# Fitting a minibinder to the bS18 alanine N-acetyltransferase

How can one small protein satisfy a site that mixes aromatic rings, charges of both signs and backbone groups in need of hydrogen-bond partners? That is the problem posed by [ribosomal protein bS18]-alanine N-acetyltransferase from Bacillota.

Target sequence: MMKIIIRPMEQGDIDDIVKVENNSFSTPWSREAFTKELSNPMALYLCVVYEEHVIGYAGLWKIYDEGHITNVAILSTFRGHGISKLLMKDMIEMSIENNINRLTLEVRESNLVALNLYTKLGFENCGKRPKYYSNPTEDAIIMWKELGNEAS

Starting minibinder, 91 residues: MRRVTARFESPDEVIPALADLFEDEDGILVLRLLSNLEAIANDDAVYPAYVPDEDGWERLYQAEVDAELDEDGEPVRVTVRLNPAGRAGER

Backbone model:
Amino acid sequence: MMKIIIRPMEQGDIDDIVKVENNSFSTPWSREAFTKELSNPMALYLCVVYEEHVIGYAGLWKIYDEGHITNVAILSTFRGHGISKLLMKDMIEMSIENNINRLTLEVRESNLVALNLYTKLGFENCGKRPKYYSNPTEDAIIMWKELGNEAS
Amino acid sequence: MRRVTARFESPDEVIPALADLFEDEDGILVLRLLSNLEAIANDDAVYPAYVPDEDGWERLYQAEVDAELDEDGEPVRVTVRLNPAGRAGER
Repeated sequence: MMKIIIRPMEQGDIDDIVKVENNSFSTPWSREAFTKELSNPMALYLCVVYEEHVIGYAGLWKIYDEGHITNVAILSTFRGHGISKLLMKDMIEMSIENNINRLTLEVRESNLVALNLYTKLGFENCGKRPKYYSNPTEDAIIMWKELGNEAS
Repeated sequence: MRRVTARFESPDEVIPALADLFEDEDGILVLRLLSNLEAIANDDAVYPAYVPDEDGWERLYQAEVDAELDEDGEPVRVTVRLNPAGRAGER
């Protein structure tokens, strides 16, 4: 059984976050970008901790009553264990506690695993944005989830 | 990394000049995201930005804003660096 902890991201996590970022994306954010992000009052970030190290993270920006998911990343050697589902469930719970009424995210059209996960979490396909991603060029599916109905 | 740089002679010129630089794509969207630029130019802040591409389709970015100041502490050059976001299922 893999024992993980999901908690708010802290400035002391940034060394591990940069490693996860570099593992996950071809155009990674810099250390400085994350340092500034954690001082951003609109930003809400969670990290996944395994054996004292951060192995994943997710974040959002609260813009009015909307949560705009920025990034979701799990270190490649830890994927396939349901960690993204647990992380996103905690993101949803945190969003409700922070008076966010709806969430939005973008997913590669070909990423069926992620699309299925988000659909099971109550996100709905609300459109497509052409050529959103690169390496390779690919459309994004735009998904939304309403949170106000679930809190009631 | 997409970078946009503008020079200014006064703080009152900052937002309109940045809108002109981004308005080749969609100045209304850029101005919405950078409307507080004068208030925070000294803080090296980051902001959410929906930035249109050449076909008018928006992508989400983290916008890093840096300012050069004159001797009176007024911004005379503002640089915006765009870090790609909206990566909930890129990999």

Every structure and outcome here is computed, and none is measured in a laboratory.

In the starting model, binder strands 4, 5 and 6 lie against a target surface that includes Trp29, Lys36, Trp61 and Tyr132. The binder's tail, residues 85 to 91, makes backbone hydrogen bonds with target Thr70, Val72, Glu106 and Arg108. Each candidate is made by editing the reference, the best binder so far, and is compared with it.

## Strands 4 and 5 and the tail

Q: How would you describe the predicted impact of W57R on binding?

A: Positive, most likely, and this candidate becomes the reference. Binder Arg57 rests against target Pro130, as the tryptophan does. Elsewhere, a backbone hydrogen bond with target Glu106 passes from binder Ala88 to Gly89, and binder Leu60 loses its bond to target Tyr132. These shifts do not clearly explain the gain.

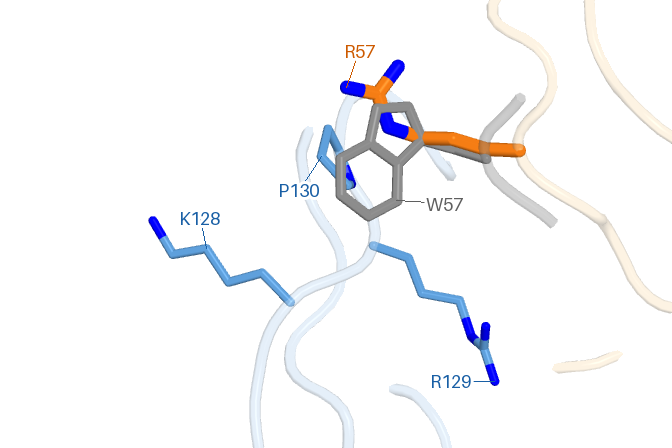
W57R beside target Lys128, Arg129 and Pro130, with the old side chain gray, the new one orange and target residues blue. Throughout, dashed lines are the polar contacts of just the one model drawn; the text counts only contacts that most of the models share.

Q: Claim: the candidate with A45D and G86Y is predicted to bind better than the reference. Agree or disagree?

A: Disagree; it is predicted to bind worse, and neither edit is kept. Binder Asp45 makes fuller contact with target Lys36 than alanine does. Binder Tyr86 keeps glycine's backbone bonds and adds contact with target Glu106 and Tyr132, while binder Pro48 loses target Ile63. Added contact evidently need not help, though neither edit can be blamed alone.

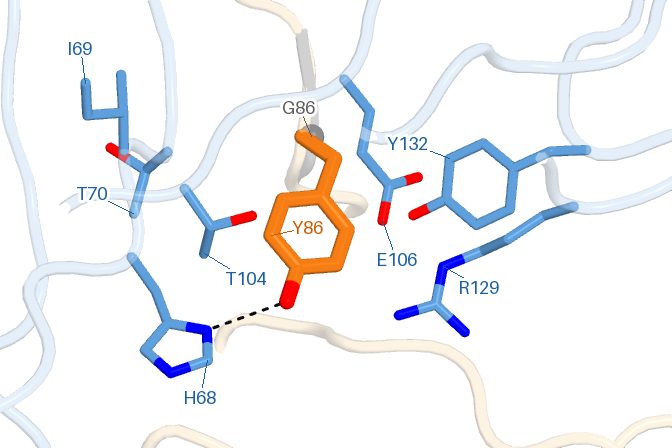
G86Y among target His68, Thr70, Glu106 and Tyr132.

Q: Does Q62N compromise predicted binding relative to the reference?

A: Yes, it does in the model, so glutamine stays. Binder Gln62, on strand 5, lies against target Trp29 and Trp61 and hydrogen-bonds to Glu37 and the Ala33 backbone. Asparagine keeps all but the Ala33 bond, suggesting that an amide shorter by one methylene cannot span both partners. Contacts also shift elsewhere, with binder Pro48 again leaving target Ile63.

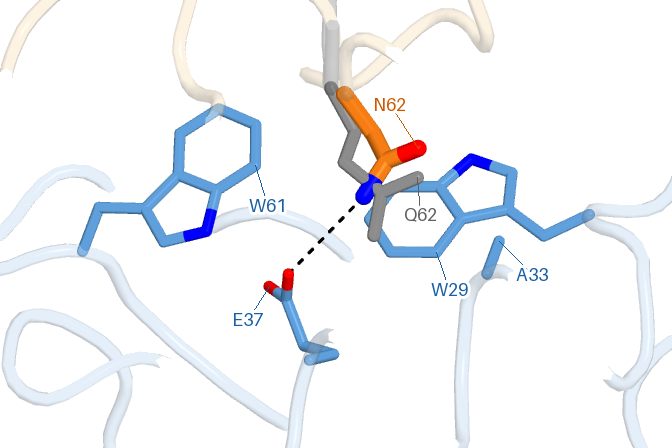
Q62N with target Trp29, Ala33, Glu37 and Trp61.

Q: What impact on binding would you expect from Q62Y with R91W?

A: Strongly negative, by the prediction, and both are discarded. The candidate cannot be placed reliably on the target, so its contacts are unknown. Bulky rings may disrupt the polar contacts of binder Gln62, or those of binder Arg91 at target Ser24, but the two effects cannot be separated.

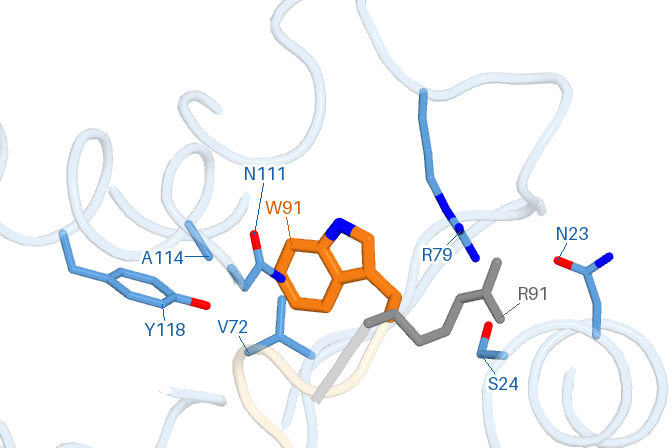
R91W with target Ser24, Arg79 and Asn111.

Q: Claim: E64D makes a better binder in the model. Agree or disagree?

A: Disagree; predicted binding is about equal, and the reference stands. Either acid at this strand 5 position touches target Lys36 and forms a salt bridge with it. The flexible lysine plausibly accommodates the shorter side chain. A new backbone bond from binder Val65 to that lysine brings no evident benefit.

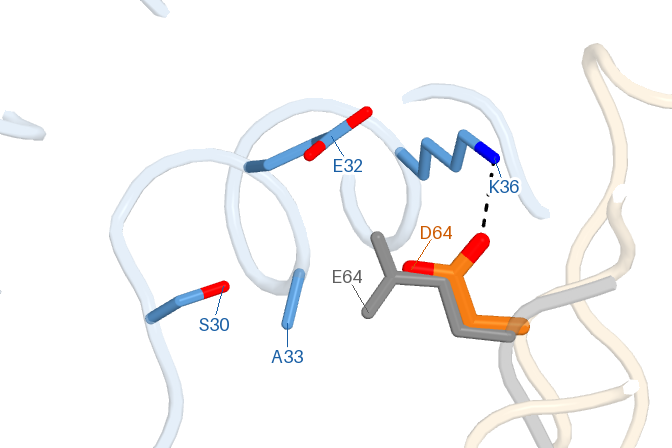
E64D near target Glu32, Ala33 and Lys36.

Q: Is R59V expected to compromise binding?

A: No, it is predicted to match the reference, which keeps arginine. Binder Arg59 hydrogen-bonds to the backbone of target Lys131 and Tyr132 and leans on Tyr132. Valine retains only the packing, so those hydrogen bonds seem to add little, perhaps because water competes for them.

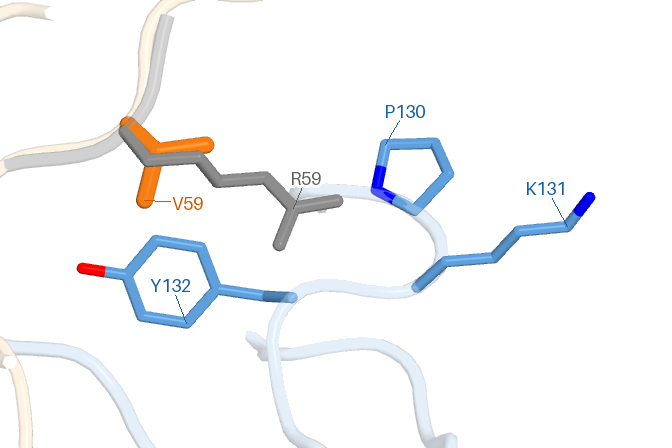
R59V beside target Pro130, Lys131 and Tyr132.

Q: How would you describe the joint impact of R59K and R91N on modelled binding?

A: Most likely positive, and both enter the reference. Binder Lys59 keeps the bond to target Lys131 and the packing against Tyr132. Binder Asn91 still bonds to the target's Ser24 backbone, gives up the Asn111 bond and removes a positive charge near target Arg79. Binder Leu60 and Ala88 regain their earlier backbone bonds. Reduced repulsion is a tempting explanation, but this pair does not isolate it.

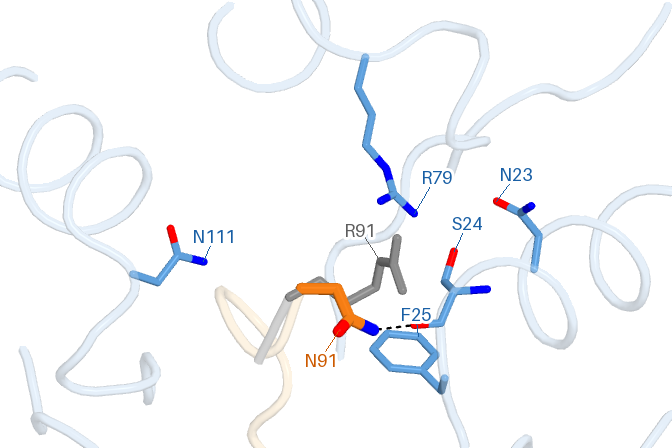
R91N near target Ser24, Arg79 and Asn111.

Q: Claim: D43Y with Q62F improves predicted binding. Agree or disagree?

A: Disagree; the prediction is far worse, and the pair is dropped. Binder Asp43 only grazes target Lys36, and tyrosine there finds no lasting partner. Binder Phe62 still meets target Trp29, Glu37 and Trp61 but cannot make glutamine's hydrogen bonds. Other binder contacts with target Asn40, Met42 and Ile63 disappear. Losing the amide is a plausible cause, though D43Y may contribute.

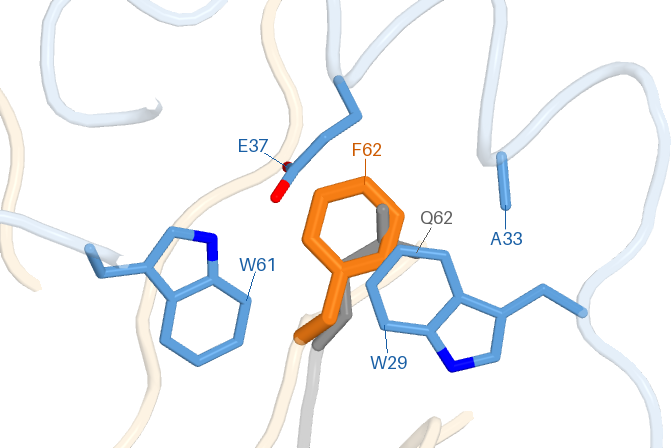
Q62F among target Trp29, Ala33, Glu37 and Trp61.

## Strand 1, the sheet and the tip of the tail

Q: Do E9D and E90D together compromise computed binding?

A: No, they roughly match the reference, which is unchanged. Binder Asp9 keeps glutamate's contact with target Ile63. Binder Asp90 keeps the packing against target Phe25 and Tyr133 and the salt bridge to Arg108, though its backbone bond to Arg108 goes, as does binder Gly89's bond with target Glu106. Shorter acids appear adequate here.

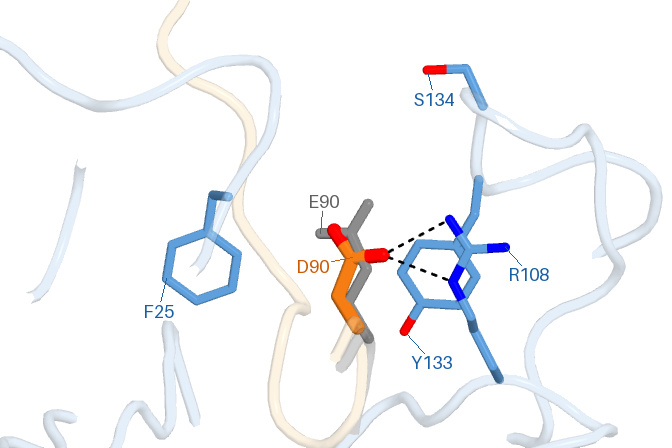
E90D with target Phe25, Arg108 and Tyr133.

Q: What is the likely impact of E9M with K59S?

A: Sharply negative for predicted binding, so neither is retained. Binder Met9 only brushes target Met42 and Ile63, while binder Ser59 touches target Tyr132 but loses the Lys131 bond. Packing against target Ala33, Asn40 and Pro130 also goes. Valine at binder position 59 is tolerated without the Lys131 bond, so that loss alone is an unlikely explanation.

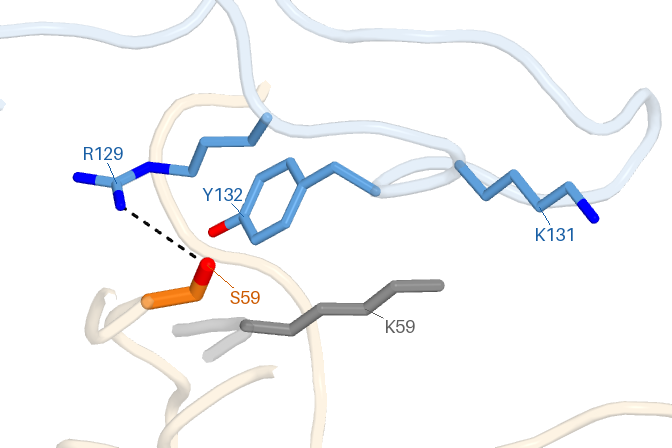
K59S beside target Arg129, Lys131 and Tyr132.

Q: Claim: the candidate with V46Y and E90V outdoes the reference in modelled binding. Agree or disagree?

A: Disagree; it is modelled to bind far worse and is set aside. Binder Tyr46 lies against target Ala33 and Lys36, where valine meets Lys36 and Asn40. Binder Val90 exchanges target Phe25, Arg108 and Tyr133 for Val72, and binder Gly89 loses its backbone pairing with target Glu106 and Arg108. The tail seems to move with little compensation, although the bulkier residue 46 could also matter.

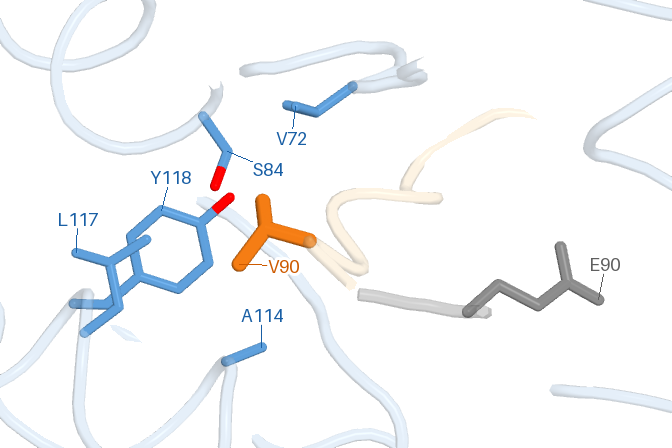
E90V near target Val72, Ala114 and Tyr118, with the old binder laid onto the new pose.

Q: Do E90I and N91I compromise predicted binding?

A: No, the prediction is about level, and the reference stays. Binder Gly89 again loses its pairing, and the salt bridge to target Arg108 is gone. However, binder Ile90 pairs its backbone with target Val72 and Ile74, while binder Ile91 leaves target Ser24 for Ser84, Val113, Ala114 and Leu117. This largely nonpolar patch suits isoleucine and may help offset the losses.

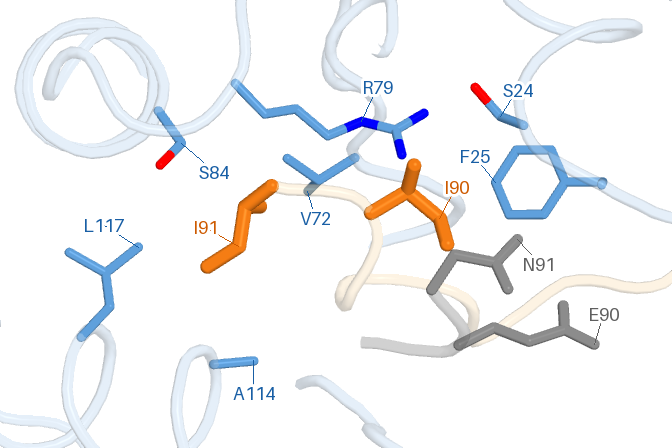
E90I and N91I near target Phe25, Val72, Ala114 and Leu117, with the old binder laid onto the new pose.

Q: How would you describe the computed impact of Q62W with G89M?

A: Severely negative, most likely, and both edits are left behind. No dependable placement of the binder emerges, so there are no new contacts to read. Tryptophan cannot reproduce the amide bonds of binder Gln62, and methionine adds bulk where binder Gly89 lies close against the backbone of target Glu106 and Arg108. Either edit, or both, could be responsible.

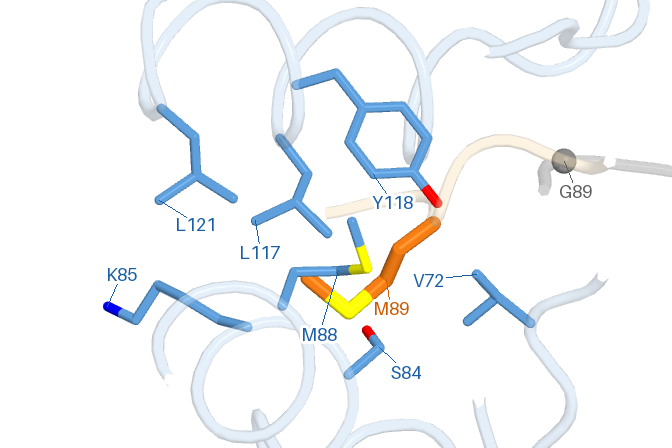
G89M near target Val72, Met88, Leu117 and Tyr118, with the candidate laid onto the reference's pose.

Q: Claim: N83D with E90Q gives a better predicted binder than the reference. Agree or disagree?

A: Disagree; it is expected to bind worse, and neither edit carries forward. Binder Asp83, on strand 6, touches target Trp29 as asparagine does, but brings a charge beside the ring. Binder Gln90 leaves target Arg108 to pair with Val72 and Ile74, and binder Gly89 loses its pairing. The candidate with E90I and N91I tolerates a similar shift, so the difference may lie in the new charge or the absence of those isoleucines.

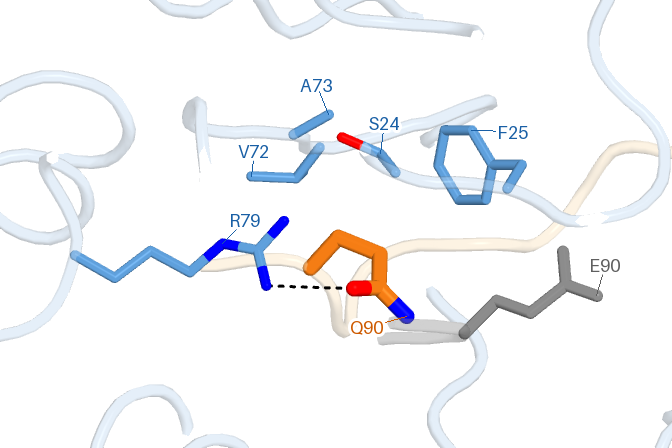
E90Q near target Phe25, Val72 and Arg79, with the old binder laid onto the new pose.

## Around target Ile63 and Ser24

Q: Do Y50W and A63G compromise modelled binding relative to the reference?

A: No, they are a predicted improvement, and both join the reference. On strand 4, binder Tyr50 hydrogen-bonds to target His68, whereas Trp50 lies against target Arg129. A broad indole ring is a good partner for arginine and may account for the gain. Binder residue 63, on strand 5, has no persistent target contact as either alanine or glycine, but could contribute by changing the strand's flexibility.

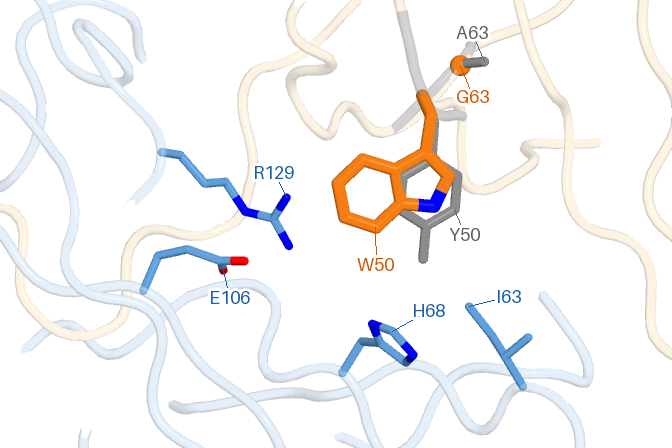
Y50W and A63G with target Ile63, His68, Glu106 and Arg129.

Q: What impact is P48A expected to have on binding?

A: Negative, most likely, so proline remains. Binder Pro48, on strand 4, nestles against target Met42, Trp61 and Ile63, while alanine reaches only Trp61. A lone methyl group probably covers too little of this hydrophobic patch. A new backbone bond between binder Pro11 and target Tyr64 does not make up the difference.

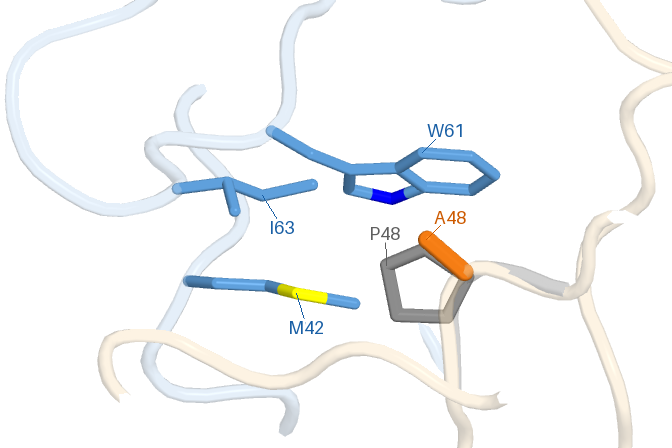
P48A beside target Met42, Trp61 and Ile63.

Q: Claim: N91R improves computed binding over the reference. Agree or disagree?

A: Disagree; the prediction is about equal, and asparagine stays. Binder Asn91 now bonds to both target Ser24 and Asn111. Arginine keeps only the Asn111 bond and returns a positive charge to the vicinity of target Arg79. Since this costs little, relief of that repulsion is a doubtful explanation for the earlier gain from R59K with R91N.

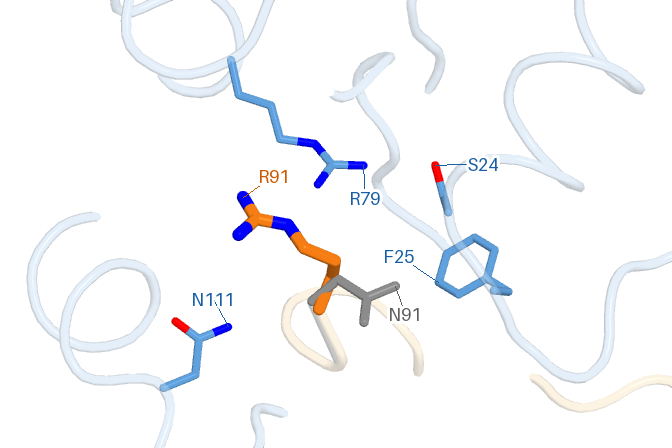
N91R near target Ser24, Arg79 and Asn111.

## The whole interface

The best design carries Y50W, W57R, R59K, A63G and R91N. It is predicted to bind far better than the starting minibinder, and its interface is modelled with confidence.

Final sequence: MRRVTARFESPDEVIPALADLFEDEDGILVLRLLSNLEAIANDDAVYPAWVPDEDGREKLYQGEVDAELDEDGEPVRVTVRLNPAGRAGEN

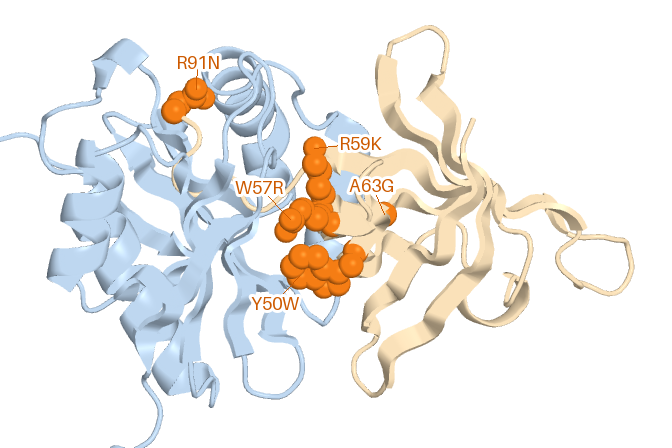
The final complex, with the target pale blue, the binder pale orange and the side chains that differ from the start as orange spheres.

On the binder's sheet, the predictions favor glutamine at 62, long enough to bond with both target Ala33 and Glu37, and proline at 48 to cover target Met42, Trp61 and Ile63. They prefer arginine to tryptophan at 57, and favor tryptophan at 50 against target Arg129, at least together with Gly63. Either acid serves at 64 opposite target Lys36, and position 59 accepts lysine, arginine or valine against target Tyr132.

In the tail, the favored model threads binder Ala85, Gly86, Ala88 and Gly89 along the target by backbone hydrogen bonds, while the unedited Arg87 forms a salt bridge with target Glu21. An acid at 90 suits target Arg108, although isoleucines at 90 and 91 offer a comparable alternative. Position 91 also accepts asparagine or arginine.

The predictions argue against shortening binder residues 48 and 62. Every candidate with an aromatic ring at 62 fares far worse, though each has a second edit. With the same caveat, they discourage bulk at 46, 86 and 89, an acid at 83, and methionine at 9 combined with serine at 59.